The starting design is an 80-residue helical minibinder that lays its first two helices against a transcriptional regulator from Pseudomonadota.

Target sequence: MDLKTYLSEHSITQAAFAERLHVTQGAVSAWVGGRVPPIRVLQIEQATGGAVMRHELRPDLYPVESPAVAVA

Starting design: SKISAELLDEMSEDLYEAFYENGYKVILLEMFEKMAEASSLEEIIEIFEEIMKENKDLSKKIKDLFEYYIKELKEAIANQ

This is the structural model for those sequences.
């Protein structure tokens, strides 16, 4: 799921999520509305317990592979 | 701090662009994995120094970028 949906479904404020990652609320606001910095991708995936996946945050860096391709 | 977080965010985008354009994707992904687990700015510097030591043929652009950000990280550490 995307980061905005995750925060909404879990009733987590942007400020609370920012404290979890030791960043500003403004940084989290920018992530929700735009592009996640490469260093944050794995940190967000981990902080959400894998609910927000790396390929959803930065598909240019972590492309999703189809199940048929992945089997090959 | 928020200054250090903004530095790391900007730095990671610059490194992504430089490594990706030059075909170093495997090194790039390994570097970001290590950086995501680092608990200090000193550990980030160590990661960069190790990458440069192990990969002597990195392009000048990447070496200059590492040297630039190592300097910025050391300044951030001194101001803690």
């Amino acid at each position: 799921m995307d980061l905005k949906t995750y925060l909404s479904e879990h009733s987590i404020t942007q400020a609370a999520f920012a404290e979890r990652l030791h960043v500003t609320q403004g940084a989290v606001s920018a992530w929700v509305g735009g592009r996640v910095p490469p260093i944050r991708v794995l940190q967000i995936e981990q902080a959400t317990g894998g609910a927000v996946m790396r390929h959803e945050l930065r598909p240019d860096l972590y492309p999703v592979e189809s199940p048929a391709v992945a089997v090959a | 701090s928020k200054i250090s977080a903004e530095l790391l965010d900007e730095m990671s985008e610059d490194l992504y662009e430089a490594f990706y354009e030059n075909g170093y994707k495997v090194i790039l992904l390994e570097m970001f994995e290590k950086m995501a687990e680092a608990s200090s700015l000193e550990e980030i510097i160590e990661i960069f120094e190790e990458i440069m030591k192990e990969n002597k043929d990195l392009s000048k652009k990447i070496k200059d970028l590492f040297e630039y950000y190592i300097k910025e990280l050391k300044e951030a550490i001194a101001n803690q």

Binder helix 1 runs along the target's Pro37, Pro38 and Ile39, with Asp9 forming a salt bridge to target Arg40 and Glu13 pairing with target Arg35 and Arg58. Helix 2 covers the target's Leu42, Leu61 and Tyr62. All structures and effects on binding here are computational judgments of a modelled interface, not measurements. Each candidate is built on, and compared with, the best design so far, called the template.

## Candidate 1

K2S+E13L+F32W+M35L is predicted to destabilize the complex severely. No reliable binding arrangement emerges. Leucine cannot reproduce binder Glu13's salt bridges, and tryptophan adds bulk where Phe32 meets target Pro38 and Leu61, but no single replacement can be blamed.

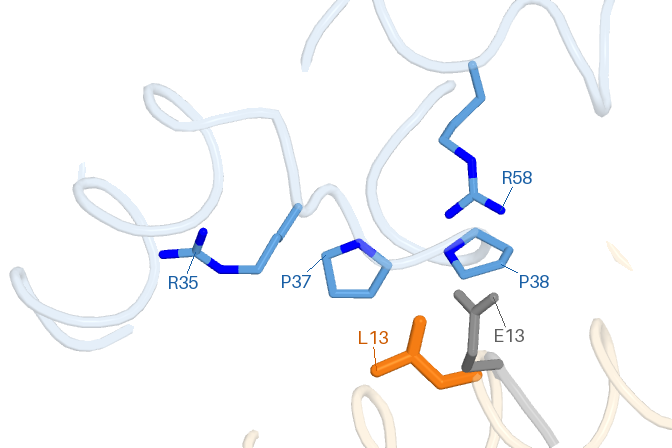
E13L near target Arg35, Pro38 and Arg58, with the old side chain gray, the new one orange and target residues blue. Throughout, dashed lines are the polar contacts of just the one model drawn; only those that persist from model to model count as bonds in the text.

## Candidate 2

With A36F, the modelled interaction gets stronger. Alanine on binder helix 2 reaches only target Leu42, whereas the ring also lies against Gln43 and Gln46. Covering more of that target helix probably outweighs binder Glu33's lost contact with Leu42. Phe36 joins the template.

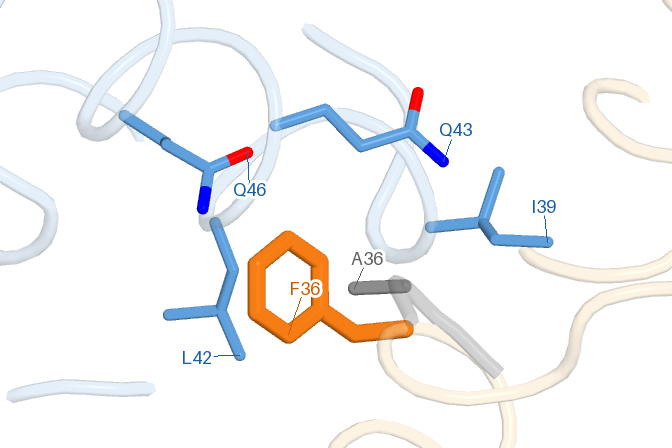
A36F beside target Leu42, Gln43 and Gln46.

## Candidate 3

F36D scores below the template. Aspartate keeps target Leu42 but loses both glutamines. A short, charged side chain seems a poor cover for this uncharged patch, so Phe36 stays.

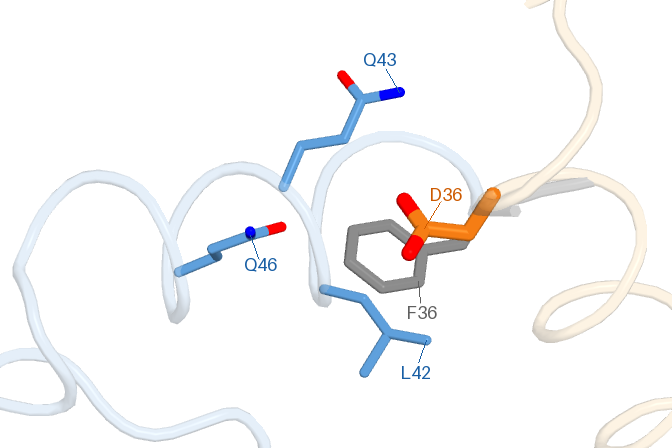
F36D with target Leu42, Gln43 and Gln46.

## Candidate 4

D9E+E13I+K25R is predicted to bind much worse. Binder Glu9 preserves the salt bridge to target Arg40, and Arg25 gains a hydrogen bond to target Leu61's backbone. Ile13, however, trades the bridges to target Arg35 and Arg58 for contact with Pro37, while binder Tyr16 loses its packing against target Asp60. The missing charge is a plausible cause, though it is not tested alone.

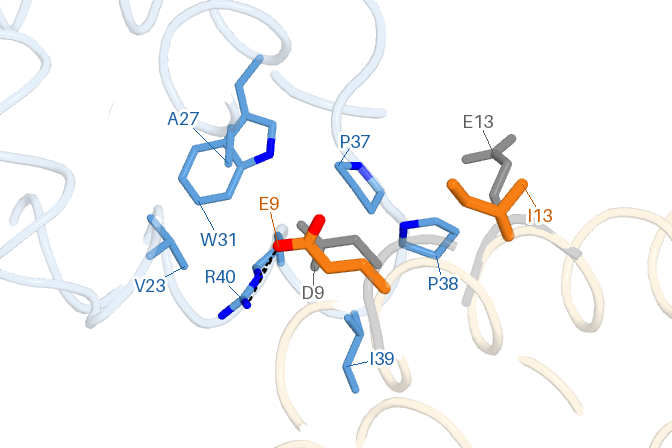
D9E and E13I near target Pro37, Pro38 and Arg40.

## Candidate 5

The modelled interaction gets far weaker with F32K, which leaves the binder without a dependable placement. Phe32 on helix 2 rests against target Pro38 and Leu61. Lysine removes the ring and brings a charge that would probably be costly to bury between these nonpolar residues.

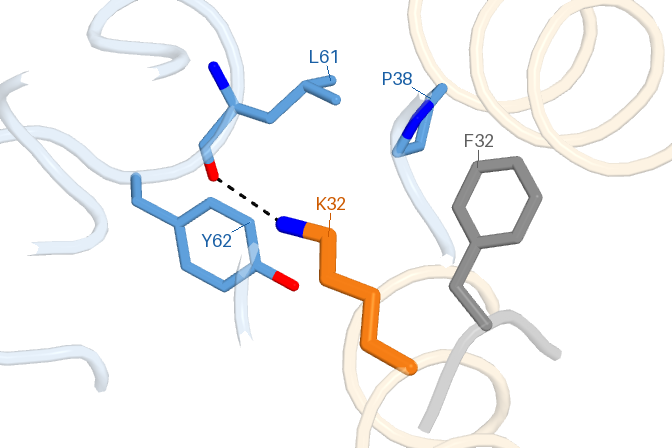
F32K beside target Pro38, Leu61 and Tyr62.

## Candidate 6

I3A+Y16F+L29T is predicted to stabilize the complex. Binder Phe16 keeps tyrosine's contacts with target Pro38, Asp60 and Leu61, minus the hydrogen bond to Asp60. Thr29 touches target Tyr62 but gives up Leu61, and position 3 has no steady contact either way. The contacts do not explain the gain. All three replacements enter the template.

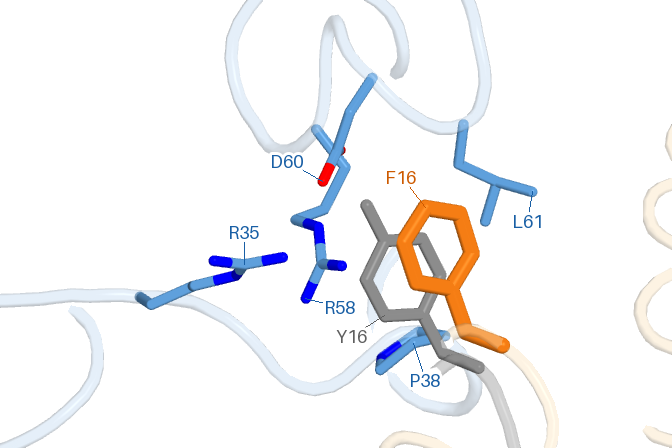
Y16F among target Pro38, Asp60 and Leu61.

## Candidate 7

A5Q+E13V+L28M+F32L scores far below the template. Binder Gln5 adds a hydrogen bond to target Arg40, Met28 shifts from target Leu61 to Pro38, and Leu32 adds target Ile39 to the ring's former partners. Meanwhile, binder Leu8 loses Ile39, and Val13 cannot pair with target Arg35 or Arg58. Losing Glu13 is again a suspect, as is losing the Phe32 ring.

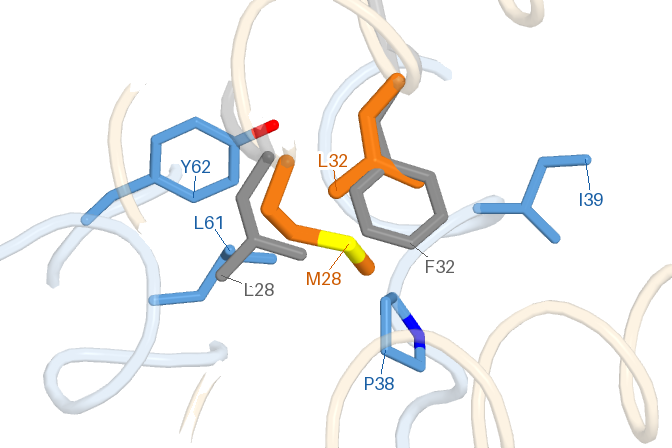
F32L and L28M near target Pro38, Ile39 and Leu61.

## Candidate 8

For D9S+S12D+F16R, predicted binding is much worse, and no trustworthy pose is found. In the template, Asp9 pairs with target Arg40, Ser12 hydrogen-bonds to target Ile39's backbone, and Phe16 covers target Pro38 and Leu61. Removing a salt bridge while placing charges beside nonpolar residues may disrupt this whole face of helix 1.

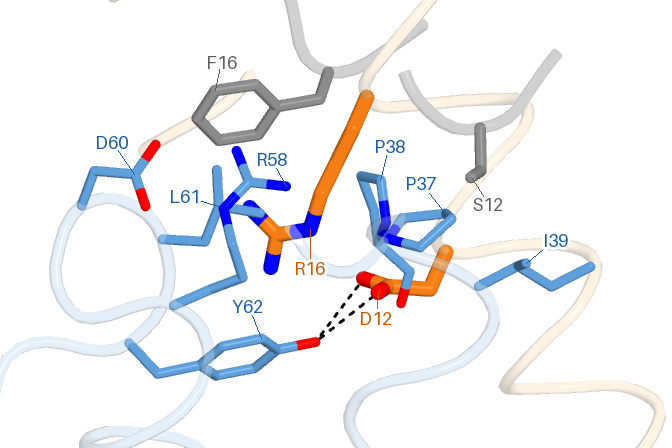
F16R and S12D around target Pro38, Ile39 and Leu61.

## Candidate 9

A5N+Y20K+K25R+M35I is predicted to bind better. Where alanine only grazes target Arg40, binder Asn5 hydrogen-bonds to it and to target His22's backbone. Arg25 reaches target Pro63, while Lys20 gives up tyrosine's faint contact with target Asp60. Ile35 keeps methionine's contact with target Ile39, which binder Phe32 now also touches. The new hydrogen bonds may help, but the four replacements share the credit and carry forward together.

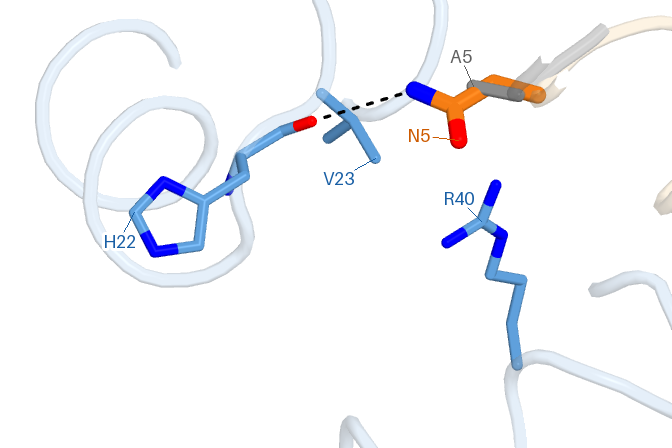
A5N next to target His22, Val23 and Arg40.

## Candidate 10

D9L weakens the modelled interaction. Leucine still touches target Pro37 but cannot pair with Arg40. Binder Asn5 and Ser12 also lose their hydrogen bonds to the target backbone, suggesting that Asp9 helps seat helix 1. A new salt bridge from binder Glu33 to target Arg54 does not appear to compensate.

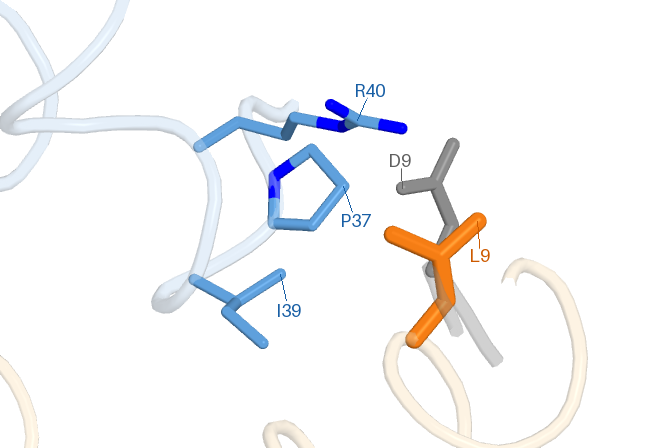
D9L with target Pro37, Ile39 and Arg40.

## Candidate 11

F32Y is predicted to destabilize the complex. The ring keeps target Pro38 and Leu61 but loses Ile39, and its added hydroxyl, with no hydrogen bond to the target, probably fits this nonpolar site poorly. The design falls behind even though binder Arg25 gains a hydrogen bond to target Leu61's backbone and Glu33 regains target Leu42.

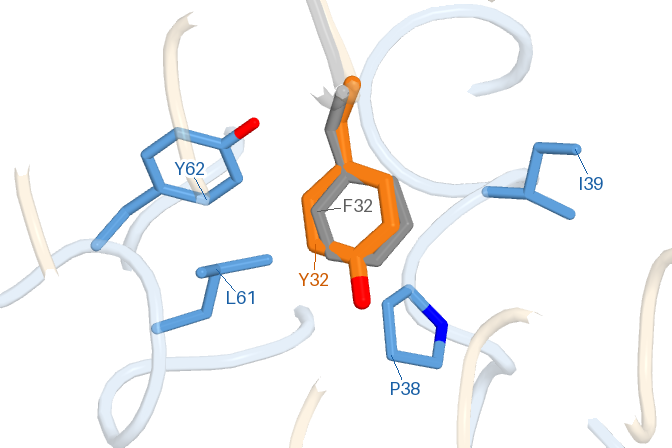
F32Y among target Pro38, Ile39 and Leu61.

## Candidate 12

L28A scores above the template. Alanine on binder helix 2 only brushes target Leu61, where leucine makes firm contact, yet its neighbours gain. Binder Phe16 reaches target Arg58, Lys20 forms a salt bridge with target Asp60, and Arg25 hydrogen-bonds to Leu61's backbone. Less bulk may let the binder settle more closely against this target loop. Ala28 is carried forward.

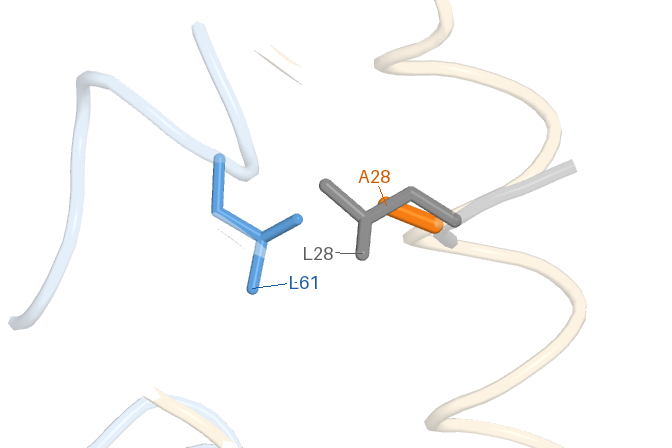
L28A opposite target Leu61.

## Candidate 13

With L8W+F16K+A28F, the modelled interaction gets much weaker, and the binder has no convincing position. Large rings replace binder Leu8, which meets target Ile39, and the small Ala28. Lysine displaces the Phe16 ring from target Pro38 and Leu61. Crowding, misplaced charge or both could be responsible.

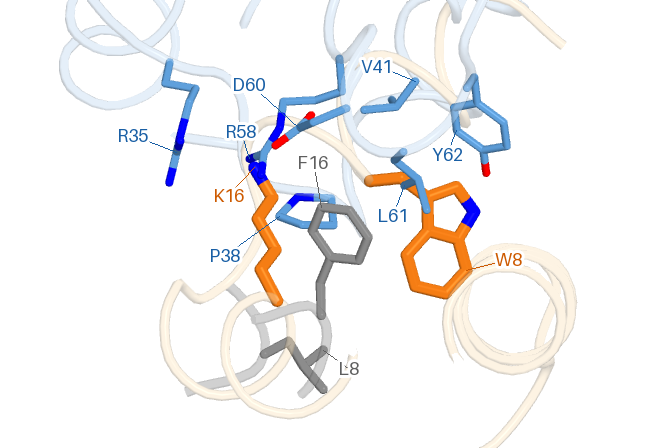
F16K and L8W, laid onto the earlier design's pose, near target Pro38, Arg58, Asp60 and Leu61.

## Candidate 14

F36H leaves predicted binding about the same. Histidine retains target Leu42 and Gln43 and forms a hydrogen bond with Gln46. This partly polar patch apparently accepts either ring, and the template keeps Phe36.

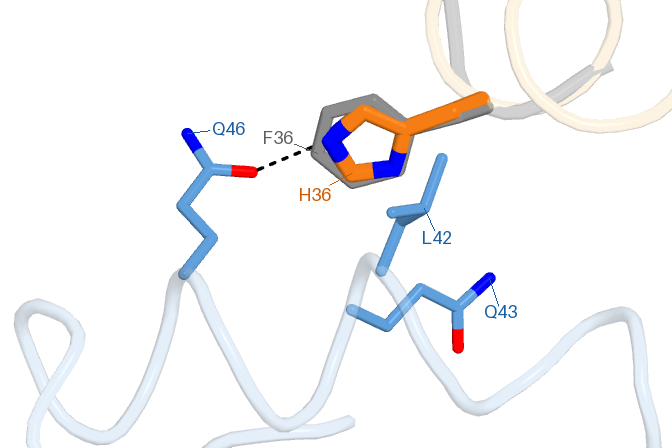
F36H against target Leu42, Gln43 and Gln46.

## Candidate 15

T29V+K34R+Y68F scores about level with the template and is not adopted. Binder Val29 touches target Leu61 and Tyr62, as Thr29 does by this stage. Positions 34 and 68, on binder helices 2 and 4, make no lasting target contact before or after.

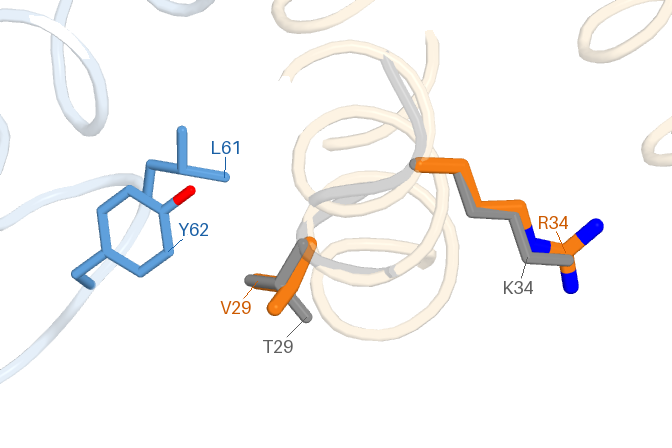
T29V and K34R, with target Leu61 and Tyr62.

## Candidate 16

L8F+D9F+A28M+F32Y is predicted to destabilize the complex greatly. Binder Phe8 and Tyr32 retain their predecessors' partners, and Met28 presses on target Leu61. Phe9 loses the salt bridge to target Arg40, binder Lys20 loses its bridge to target Asp60, and Lys2 leaves target Thr24. Removing Asp9, enlarging Ala28 and introducing Tyr32 each run against an earlier single-replacement result, so several costs may add up.

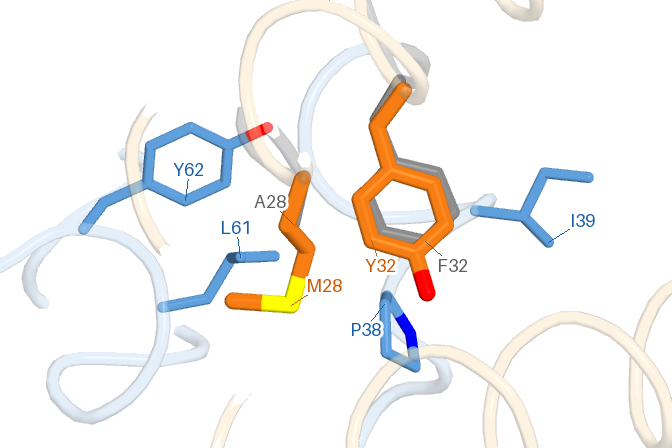
F32Y and A28M near target Pro38, Ile39 and Leu61.

## Candidate 17

On its own, T29V makes no appreciable difference to the modelled interaction. Valine has nearly threonine's shape and meets the same target residues, Leu61 and Tyr62, suggesting that the hydroxyl matters little. Thr29 remains.

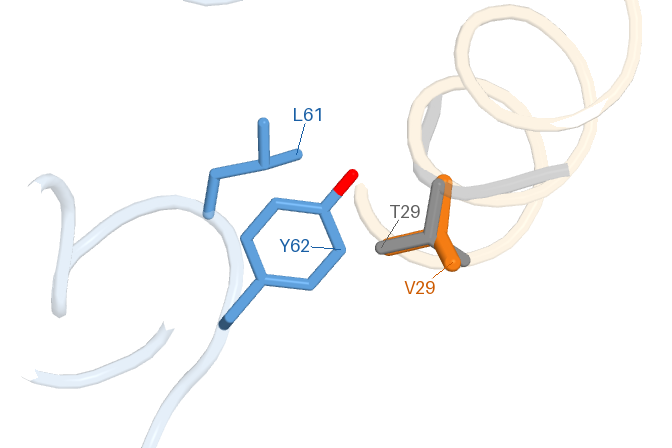
T29V beside target Leu61 and Tyr62.

## Candidate 18

N5E+D9E+F36Y is predicted to bind worse. Binder Glu5 and Glu9 both form salt bridges with target Arg40, and Tyr36 keeps phenylalanine's partners. However, Asn5's hydrogen bond to target His22's backbone disappears, and binder Phe32 loses target Ile39. Extra charge around one arginine may not repay those losses, though the individual effects are unresolved.

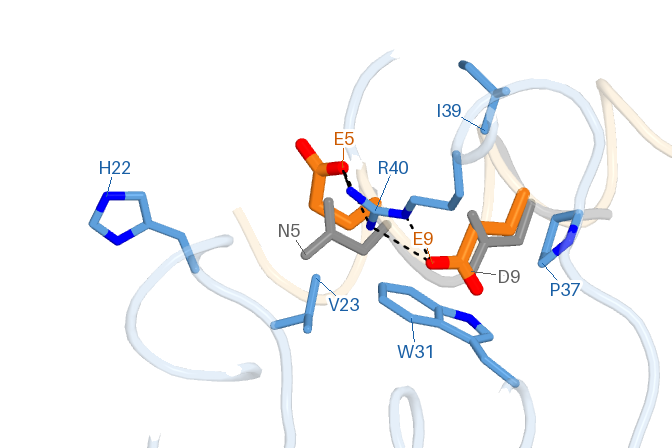
D9E and N5E near target His22, Pro37 and Arg40.

## What the target wants

The best design is candidate 12, which carries I3A+A5N+Y16F+Y20K+K25R+L28A+L29T+M35I+A36F. It is predicted to bind far better than the start, with a confidently modelled interface.

Final design: SKASNELLDEMSEDLFEAFKENGYRVIATEMFEKIFEASSLEEIIEIFEEIMKENKDLSKKIKDLFEYYIKELKEAIANQ

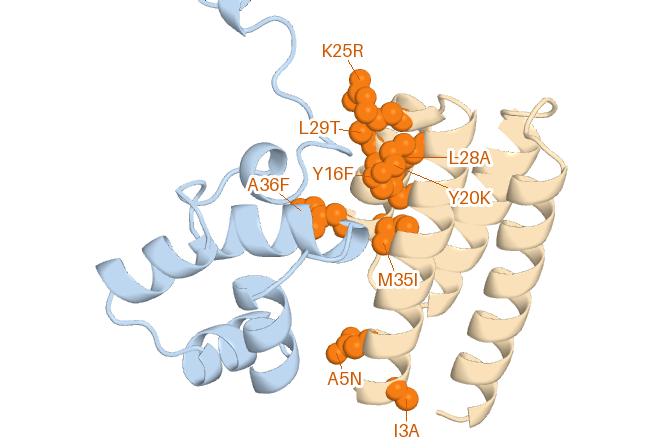
The final complex, with the target pale blue, the binder pale orange and side chains that differ from the start as orange spheres.

The predictions favor a nonpolar centre over the target's Pro38, Ile39 and Leu61, supplied by binder Leu8, Phe16, Phe32 and Ile35. Position 32 is demanding, with phenylalanine preferred to tyrosine and strongly preferred to lysine. Position 36 favors a ring, phenylalanine or histidine, across target Leu42, Gln43 and Gln46. Small side chains suit the target loop around Leu61, with alanine at binder position 28 and threonine or valine at 29.

Around that centre, the predictions favor Asp9 facing target Arg40 and Glu13 facing target Arg35 and Arg58. Binder Asn5, Ser12 and Arg25 supply hydrogen bonds to the target backbone, and Lys20 pairs with target Asp60. Apart from Asp9, the evidence for these polar residues comes from contacts and combined replacements.

The changes to avoid, by these predictions, are nonpolar replacements for Asp9 or Glu13, charges in place of the rings at 16, 32 or 36, and added bulk at 28.